# A Nanobody Interface on the Acinetobacter Ferric Uptake Regulation Protein

An arginine, positively charged and long enough to offer a nonpolar flank, sits beside a tyrosine on a helix of the Acinetobacter ferric uptake regulation protein. This surface is the target for a nanobody binder. Every structure and binding verdict here comes from computation rather than experiment.

Target sequence: MTQAQQRLKKAGLKVTQTRIAVLTLLENQTEIFTVKQVYQKLYKNFNKLSLATVYRVIKDLEAAGLIVQQQFYRGDARYSAVDVAESQVLQIKCVMEDHLNQAQFIDSLQDLLQTFNIHLLEIEFNTGNDPKLQTLGI

Starting nanobody: QVQLVESGGGLVQAGGSLRLSCAASRSDVRVLLMGWYRQAPGKQRELVADIDEDGNTRYADSVKGRFTIARDNAKNTAYLQMNSLKPEDTAVYYCNAPILDGRLLDLWGQGTQVTVSS

Numbering runs sequentially along each chain, not by an antibody scheme. At the outset, CDR1 of the binder rests on target L51, A52, Y55 and R56, CDR2 meets R56 and D60, and CDR3 reaches V35, Y55, K59 and R74. Each design modifies the best one so far, called the working design, and is compared with it. All substitutions are in the binder.

## Polar contacts and their neighbours

The N96G+D106S variant is predicted to bind more weakly than the starting nanobody. Both original CDR3 residues hydrogen-bond to target Y55, and D106 also forms a salt bridge with target K59. The variant has no reliable pose, but the shorter replacements plausibly cannot maintain these bonds.

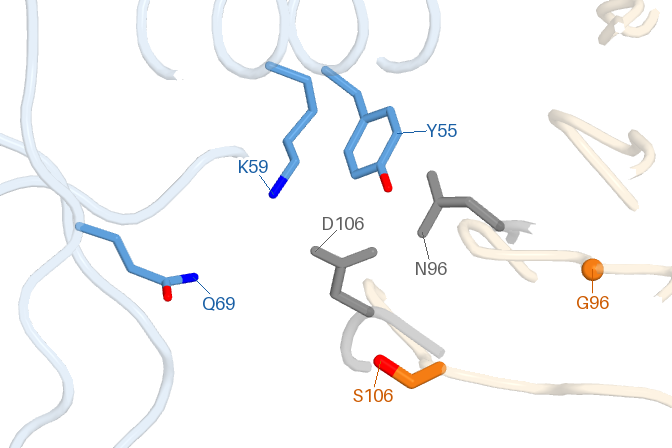
N96G+D106S near target Y55, K59 and Q69, with old side chains gray, new ones orange and target residues blue. Only one of the repeated predictions is pictured each time, with dashes for its possible hydrogen bonds; the discussion ignores those that don't recur across predictions.

Given R58H+R103Q, the binder is expected to bind less well. R58 in CDR2 forms a salt bridge with target D60 and lies against target R56, while R103 in CDR3 hydrogen-bonds to the backbone of target R74. The model cannot place the variant with confidence, and either substitution could be responsible.

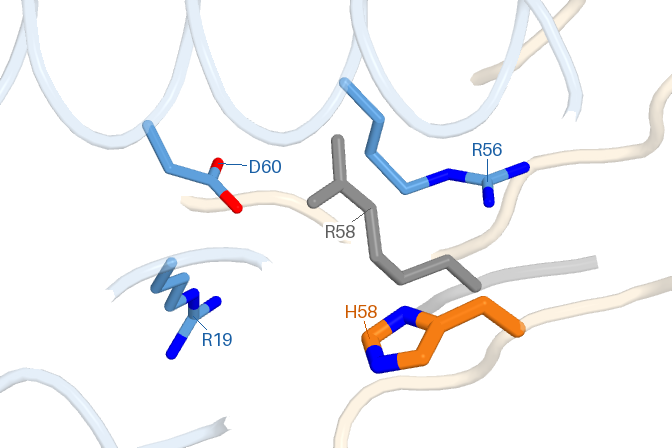
R58H near target R19, R56 and D60.

With T57S+L104I in place, the target is predicted to be engaged about as well as before. Position 57 in CDR2 only grazes target R56 in either form. In CDR3, isoleucine keeps the leucine's contact with target V35 but loses that with Y55, apparently at little cost. The starting nanobody remains the working design.

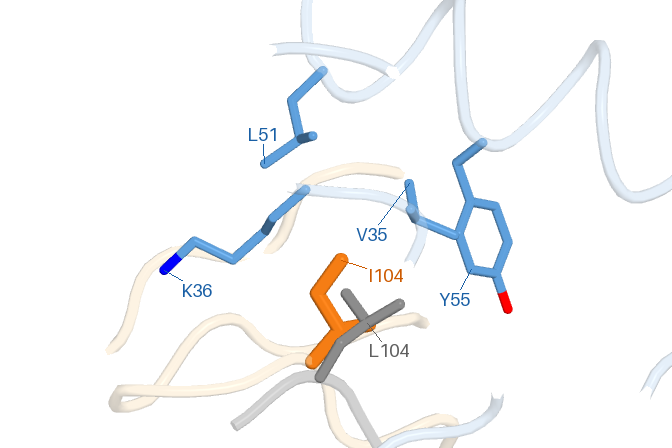
L104I near target V35, K36, L51 and Y55.

## CDR3 beside target Y55

The binder with P98G is a stronger predicted hit and becomes the working design. Proline lies against target Y55, whereas glycine hardly reaches it. Elsewhere, binder D52 settles against target R56 and binder N96 gains a hydrogen bond to K59, although binder L33 leaves A52 and binder D106 nears the like-charged E62. Removing the rigid ring may let the loop seat more favorably.

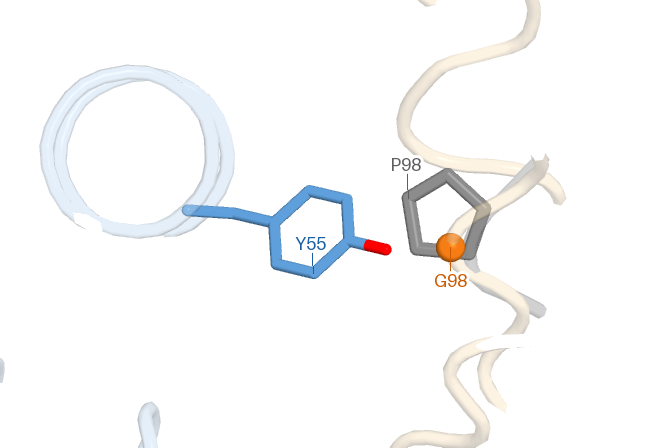
P98G beside target Y55.

The L105Y variant and the working design are predicted to bind about equally. Both side chains merely brush target Y55, so the larger ring seems to add little, and it is not retained.

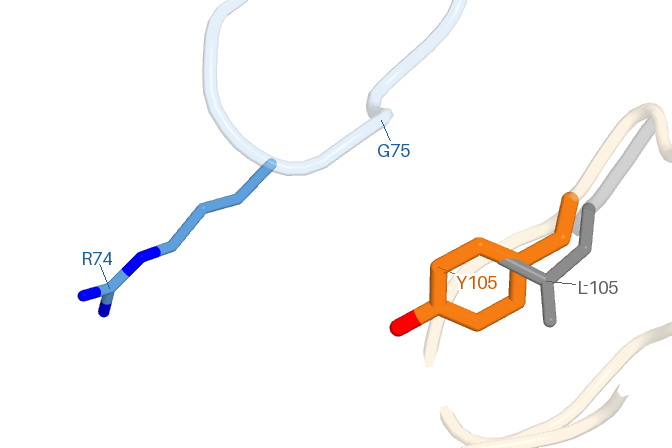
L105Y near target R74 and G75.

Adding I51Y+G98S is expected to make binding far worse. I51 in CDR2 and G98 have only marginal contact with target R56 and Y55, respectively, and the variant yields no dependable pose. Those contacts do not explain the loss, though tyrosine might crowd the nanobody's own structure or serine might restrict the loop.

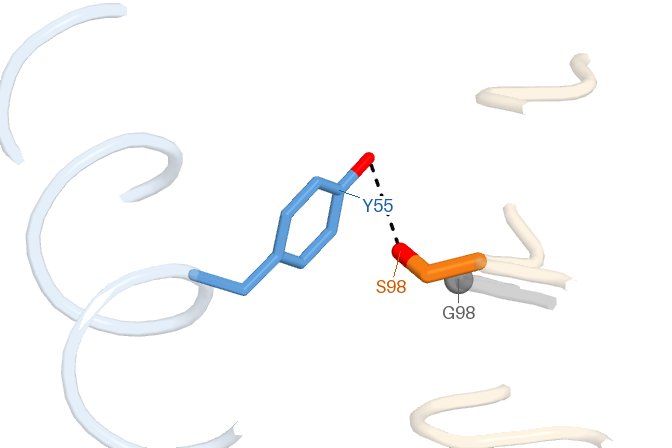
G98S beside target Y55.

## CDR2 and the tip of CDR3

With N56D+R103D, the modelled binder engages the target better, and both substitutions enter the working design. Binder D56 keeps the asparagine's backbone hydrogen bond to target R56 and adds a salt bridge, joining binder D50 and D52 around that positive charge. D103 loses the arginine's bond to target R74 and stays against D76, now with a like charge. The new salt bridge is the more obvious benefit, but neither change is tested alone.

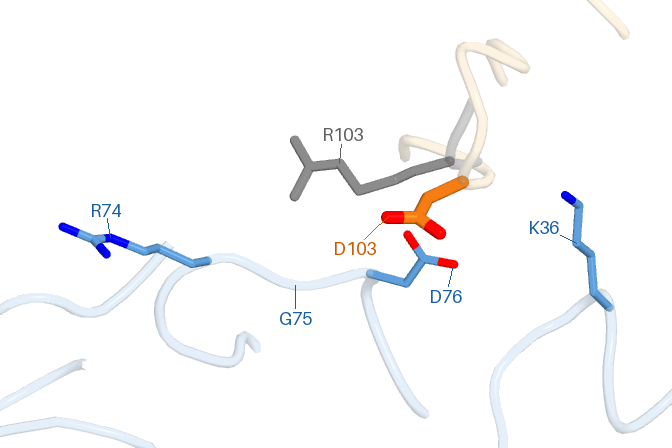
R103D near target K36, R74, G75 and D76.

R58N+D103P makes a weaker predicted hit than the working design. Asparagine loses the salt bridge to target D60 and scarcely meets R56, while proline only skims target K36 and D76. Binder D56 also loses its salt bridge, suggesting that the CDR2 charges work as a network.

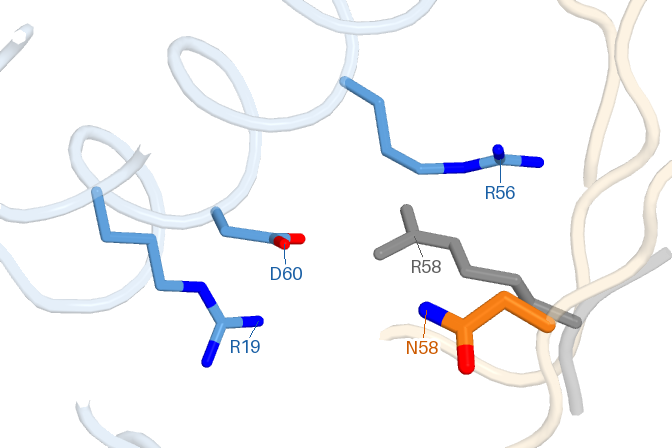
R58N near target R19, R56 and D60.

## The nonpolar patch and its charged border

For L104F, predicted binding is level with the working design. In that design, L104 covers target V35, L51 and Y55 and makes a backbone hydrogen bond to D76. Phenylalanine keeps these except for L51, and binder N96 gains a hydrogen bond to Y55. The patch appears to accept a ring without rewarding it, so leucine stays.

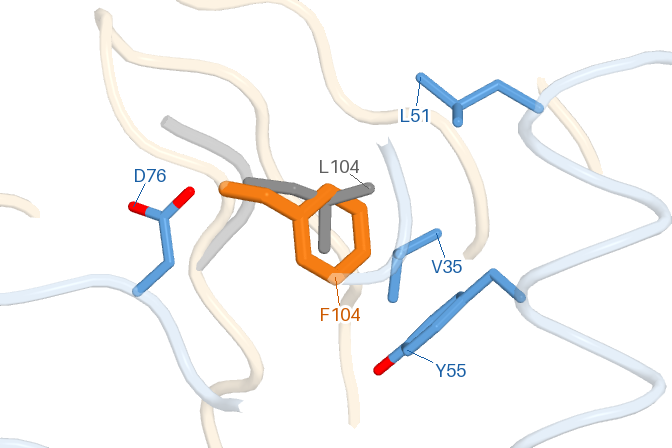
L104F near target V35, L51, Y55 and D76.

A binder given L33I+L100Y will likely bind much as before. In CDR1, isoleucine adds target A52 to the existing Y55 and R56 contacts. In CDR3, Y100 trades packing against target L51 for a hydrogen bond to K36, while binder G102 loses its backbone bond to K36 and binder L104 leaves L51. Gains and losses may cancel, and neither substitution is kept.

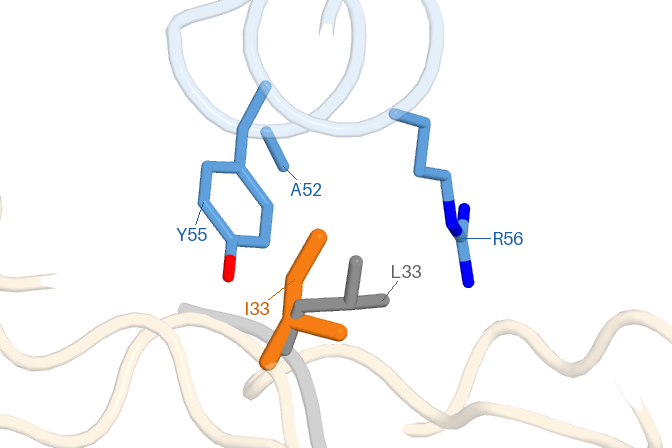
L33I near target A52, Y55 and R56.

With R58L+D103E, the target is predicted to be engaged less well. Leucine cannot pair with target D60, and E103 remains near the negative charge of target D76 without packing against it. The pose shifts: binder L33 and L47 reach target K59 and A63, binder D50 approaches the like-charged D60, and binder L32 and L104 leave L51. The salt bridge from binder D56 again disappears, hinting that R58 helps hold the register.

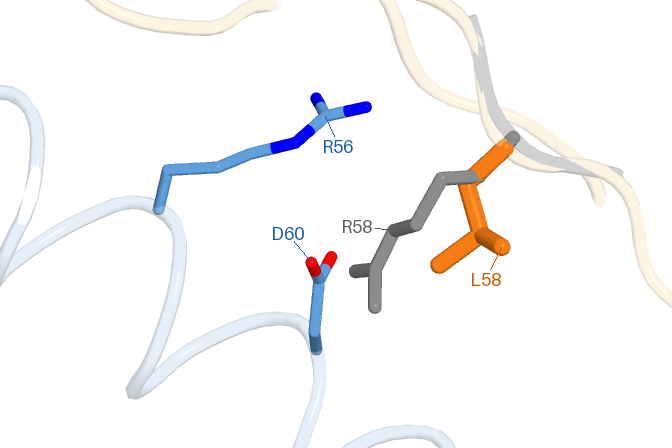
R58L near target R56 and D60, with the old binder superposed on the new pose.

The D56E+L104R binder is a weaker computed hit. E56 retains the backbone bond to target R56 but not the salt bridge, so the same charge on a longer arm may be poorly placed. R104 keeps its backbone bond to target D76 yet abandons V35, L51 and Y55, a largely nonpolar surface ill suited to a charge. Binder G102 also releases target K36.

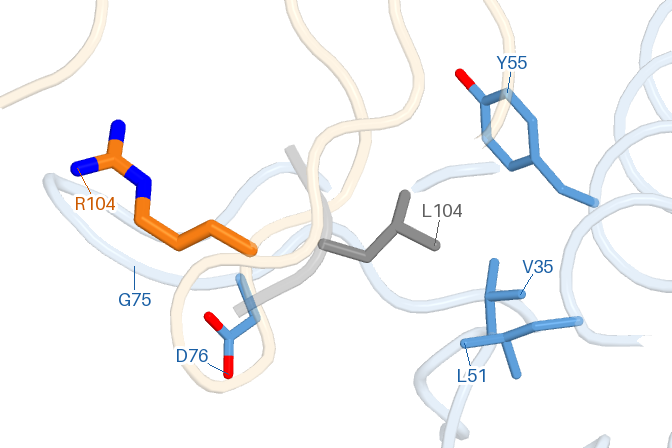
L104R near target V35, L51, Y55, G75 and D76.

The G98F+L100D variant is predicted to bind more weakly than the working design. Phenylalanine packs against target V35, L51 and Y55, but the glycine's backbone hydrogen bond to Y55 is gone. D100 leaves target L51 and finds no stable partner. Binder L104 reaches target K36, while binder D52, N96 and G102 lose contacts with R56, K59 and K36, respectively. The extra bulk may disturb the seating of the loop.

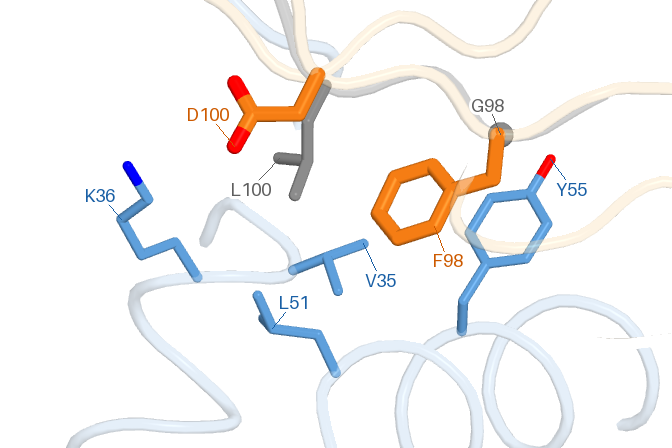
G98F+L100D near target V35, K36, L51 and Y55.

Given L100N+L104Y, the binder is expected to bind about as well as the working design. N100 almost loses touch with target L51. Y104 also leaves L51, but keeps V35, Y55 and the D76 backbone bond, reaches A77 and Y79, and hydrogen-bonds to Y55. Binder D52 shifts its packing from target R56 to A52, and binder N96 and G102 lose their bonds to K59 and K36. The tyrosine's wider reach may offset these losses, but the pair is not adopted.

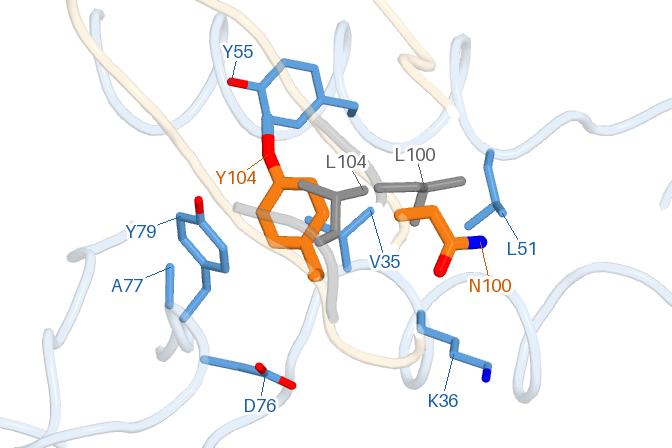
L100N+L104Y near target V35, K36, L51, Y55, D76, A77 and Y79.

## CDR1 and CDR2 against the helix

With L33V+L105I, predicted engagement improves, and this becomes the working design. V33 retains target Y55 and R56 and adds A52, whereas I105 has no persistent target contact. Binder N96 gains a hydrogen bond to Y55, and binder D106 packs against target K59. The smaller valine may permit a closer approach, although an indirect effect of I105 cannot be excluded.

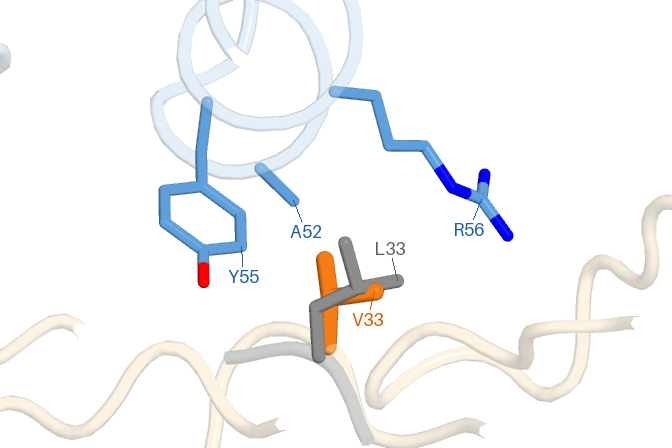
L33V near target A52, Y55 and R56.

D50Y+G98T gives a far weaker predicted hit. D50 in CDR2 supplies a salt bridge to target R56, and G98 a backbone hydrogen bond to Y55. No credible pose emerges for the variant. Replacing an acid with a bulky neutral ring and a glycine with a branched residue could disrupt either contact.

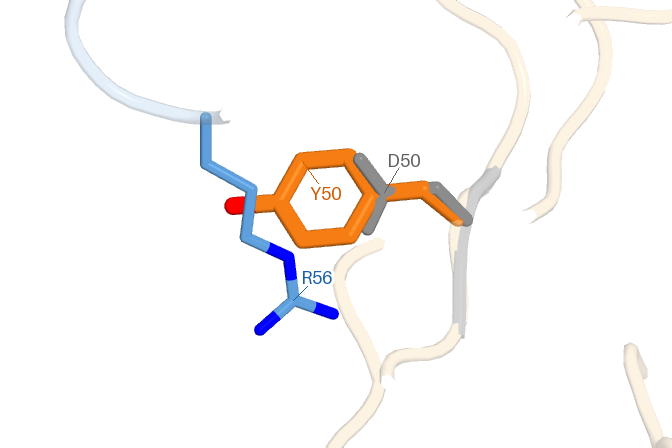
D50Y near target R56, with the variant superposed on the earlier design's pose.

The L32F variant is predicted to bind far more weakly than the working design. Leucine in CDR1 touches target L51, while phenylalanine spreads over L51, A52 and Y55, and binder L100 loses its contact with L51. The ring may crowd the space between the loops, though the contacts alone hardly account for so large a drop.

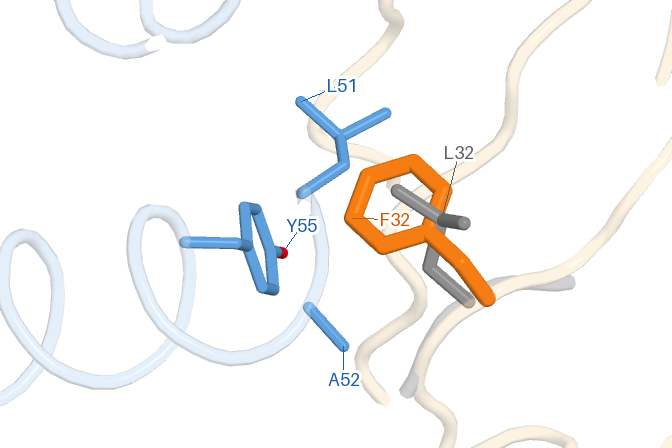
L32F near target L51, A52 and Y55.

If the binder is given V33I+R58D, it will likely bind far worse. V33 sits against target A52, Y55 and R56, and R58 pairs with D60. The variant has no trustworthy pose. Because isoleucine at 33 is tolerated in an earlier pair, suspicion falls on D58, which would put a negative charge beside target D60.

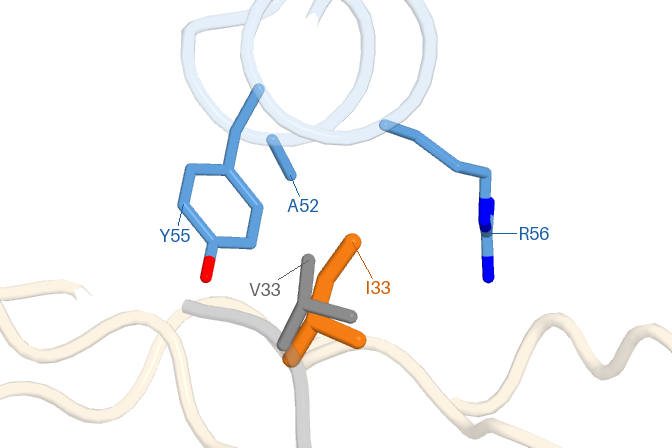
V33I near target A52, Y55 and R56.

## The assembled interface

The best design overall carries L33V+N56D+P98G+R103D+L105I. It is predicted to bind far better than the starting nanobody, with moderate confidence in its modelled interface.

Its sequence: QVQLVESGGGLVQAGGSLRLSCAASRSDVRVLVMGWYRQAPGKQRELVADIDEDGDTRYADSVKGRFTIARDNAKNTAYLQMNSLKPEDTAVYYCNAGILDGDLIDLWGQGTQVTVSS

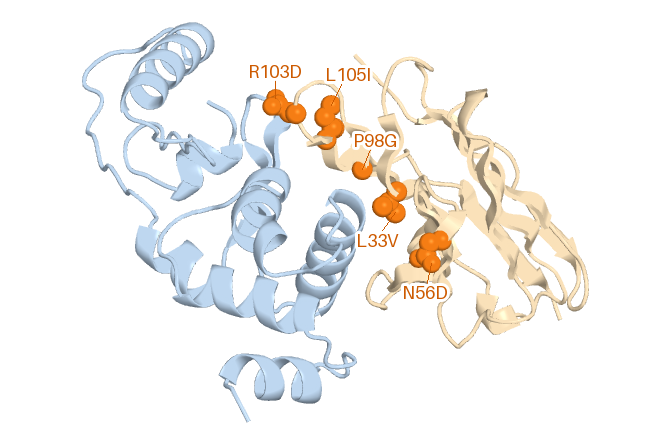
The whole final complex, with the target pale blue, the binder pale orange and side chains that differ from the start as orange spheres.

The predictions favor a binder organized around target R56 and Y55. For R56, they favor aspartates at binder positions 50, 52 and 56, with arginine at 58 bridging to target D60. Every design replacing that arginine fares worse despite its closeness to target R19 and R56, although each also carries another substitution. For Y55, they favor hydrogen bonds from binder N96, D106 and the backbone of A97 and G98, with D106 also pairing with target K59.

Over target V35, L51 and A52, the models favor modest nonpolar side chains: leucine at binder 32, valine at 33 and an uncharged, bulky residue at 104, where leucine, isoleucine, phenylalanine and tyrosine all appear acceptable. Binder positions 100 and 105 seem more permissive. The clearest substitution to avoid is phenylalanine at 32. Paired changes also argue against replacing glycine at 98, removing the acid at 50, lengthening the acid at 56, or placing a charge at 100 or 104.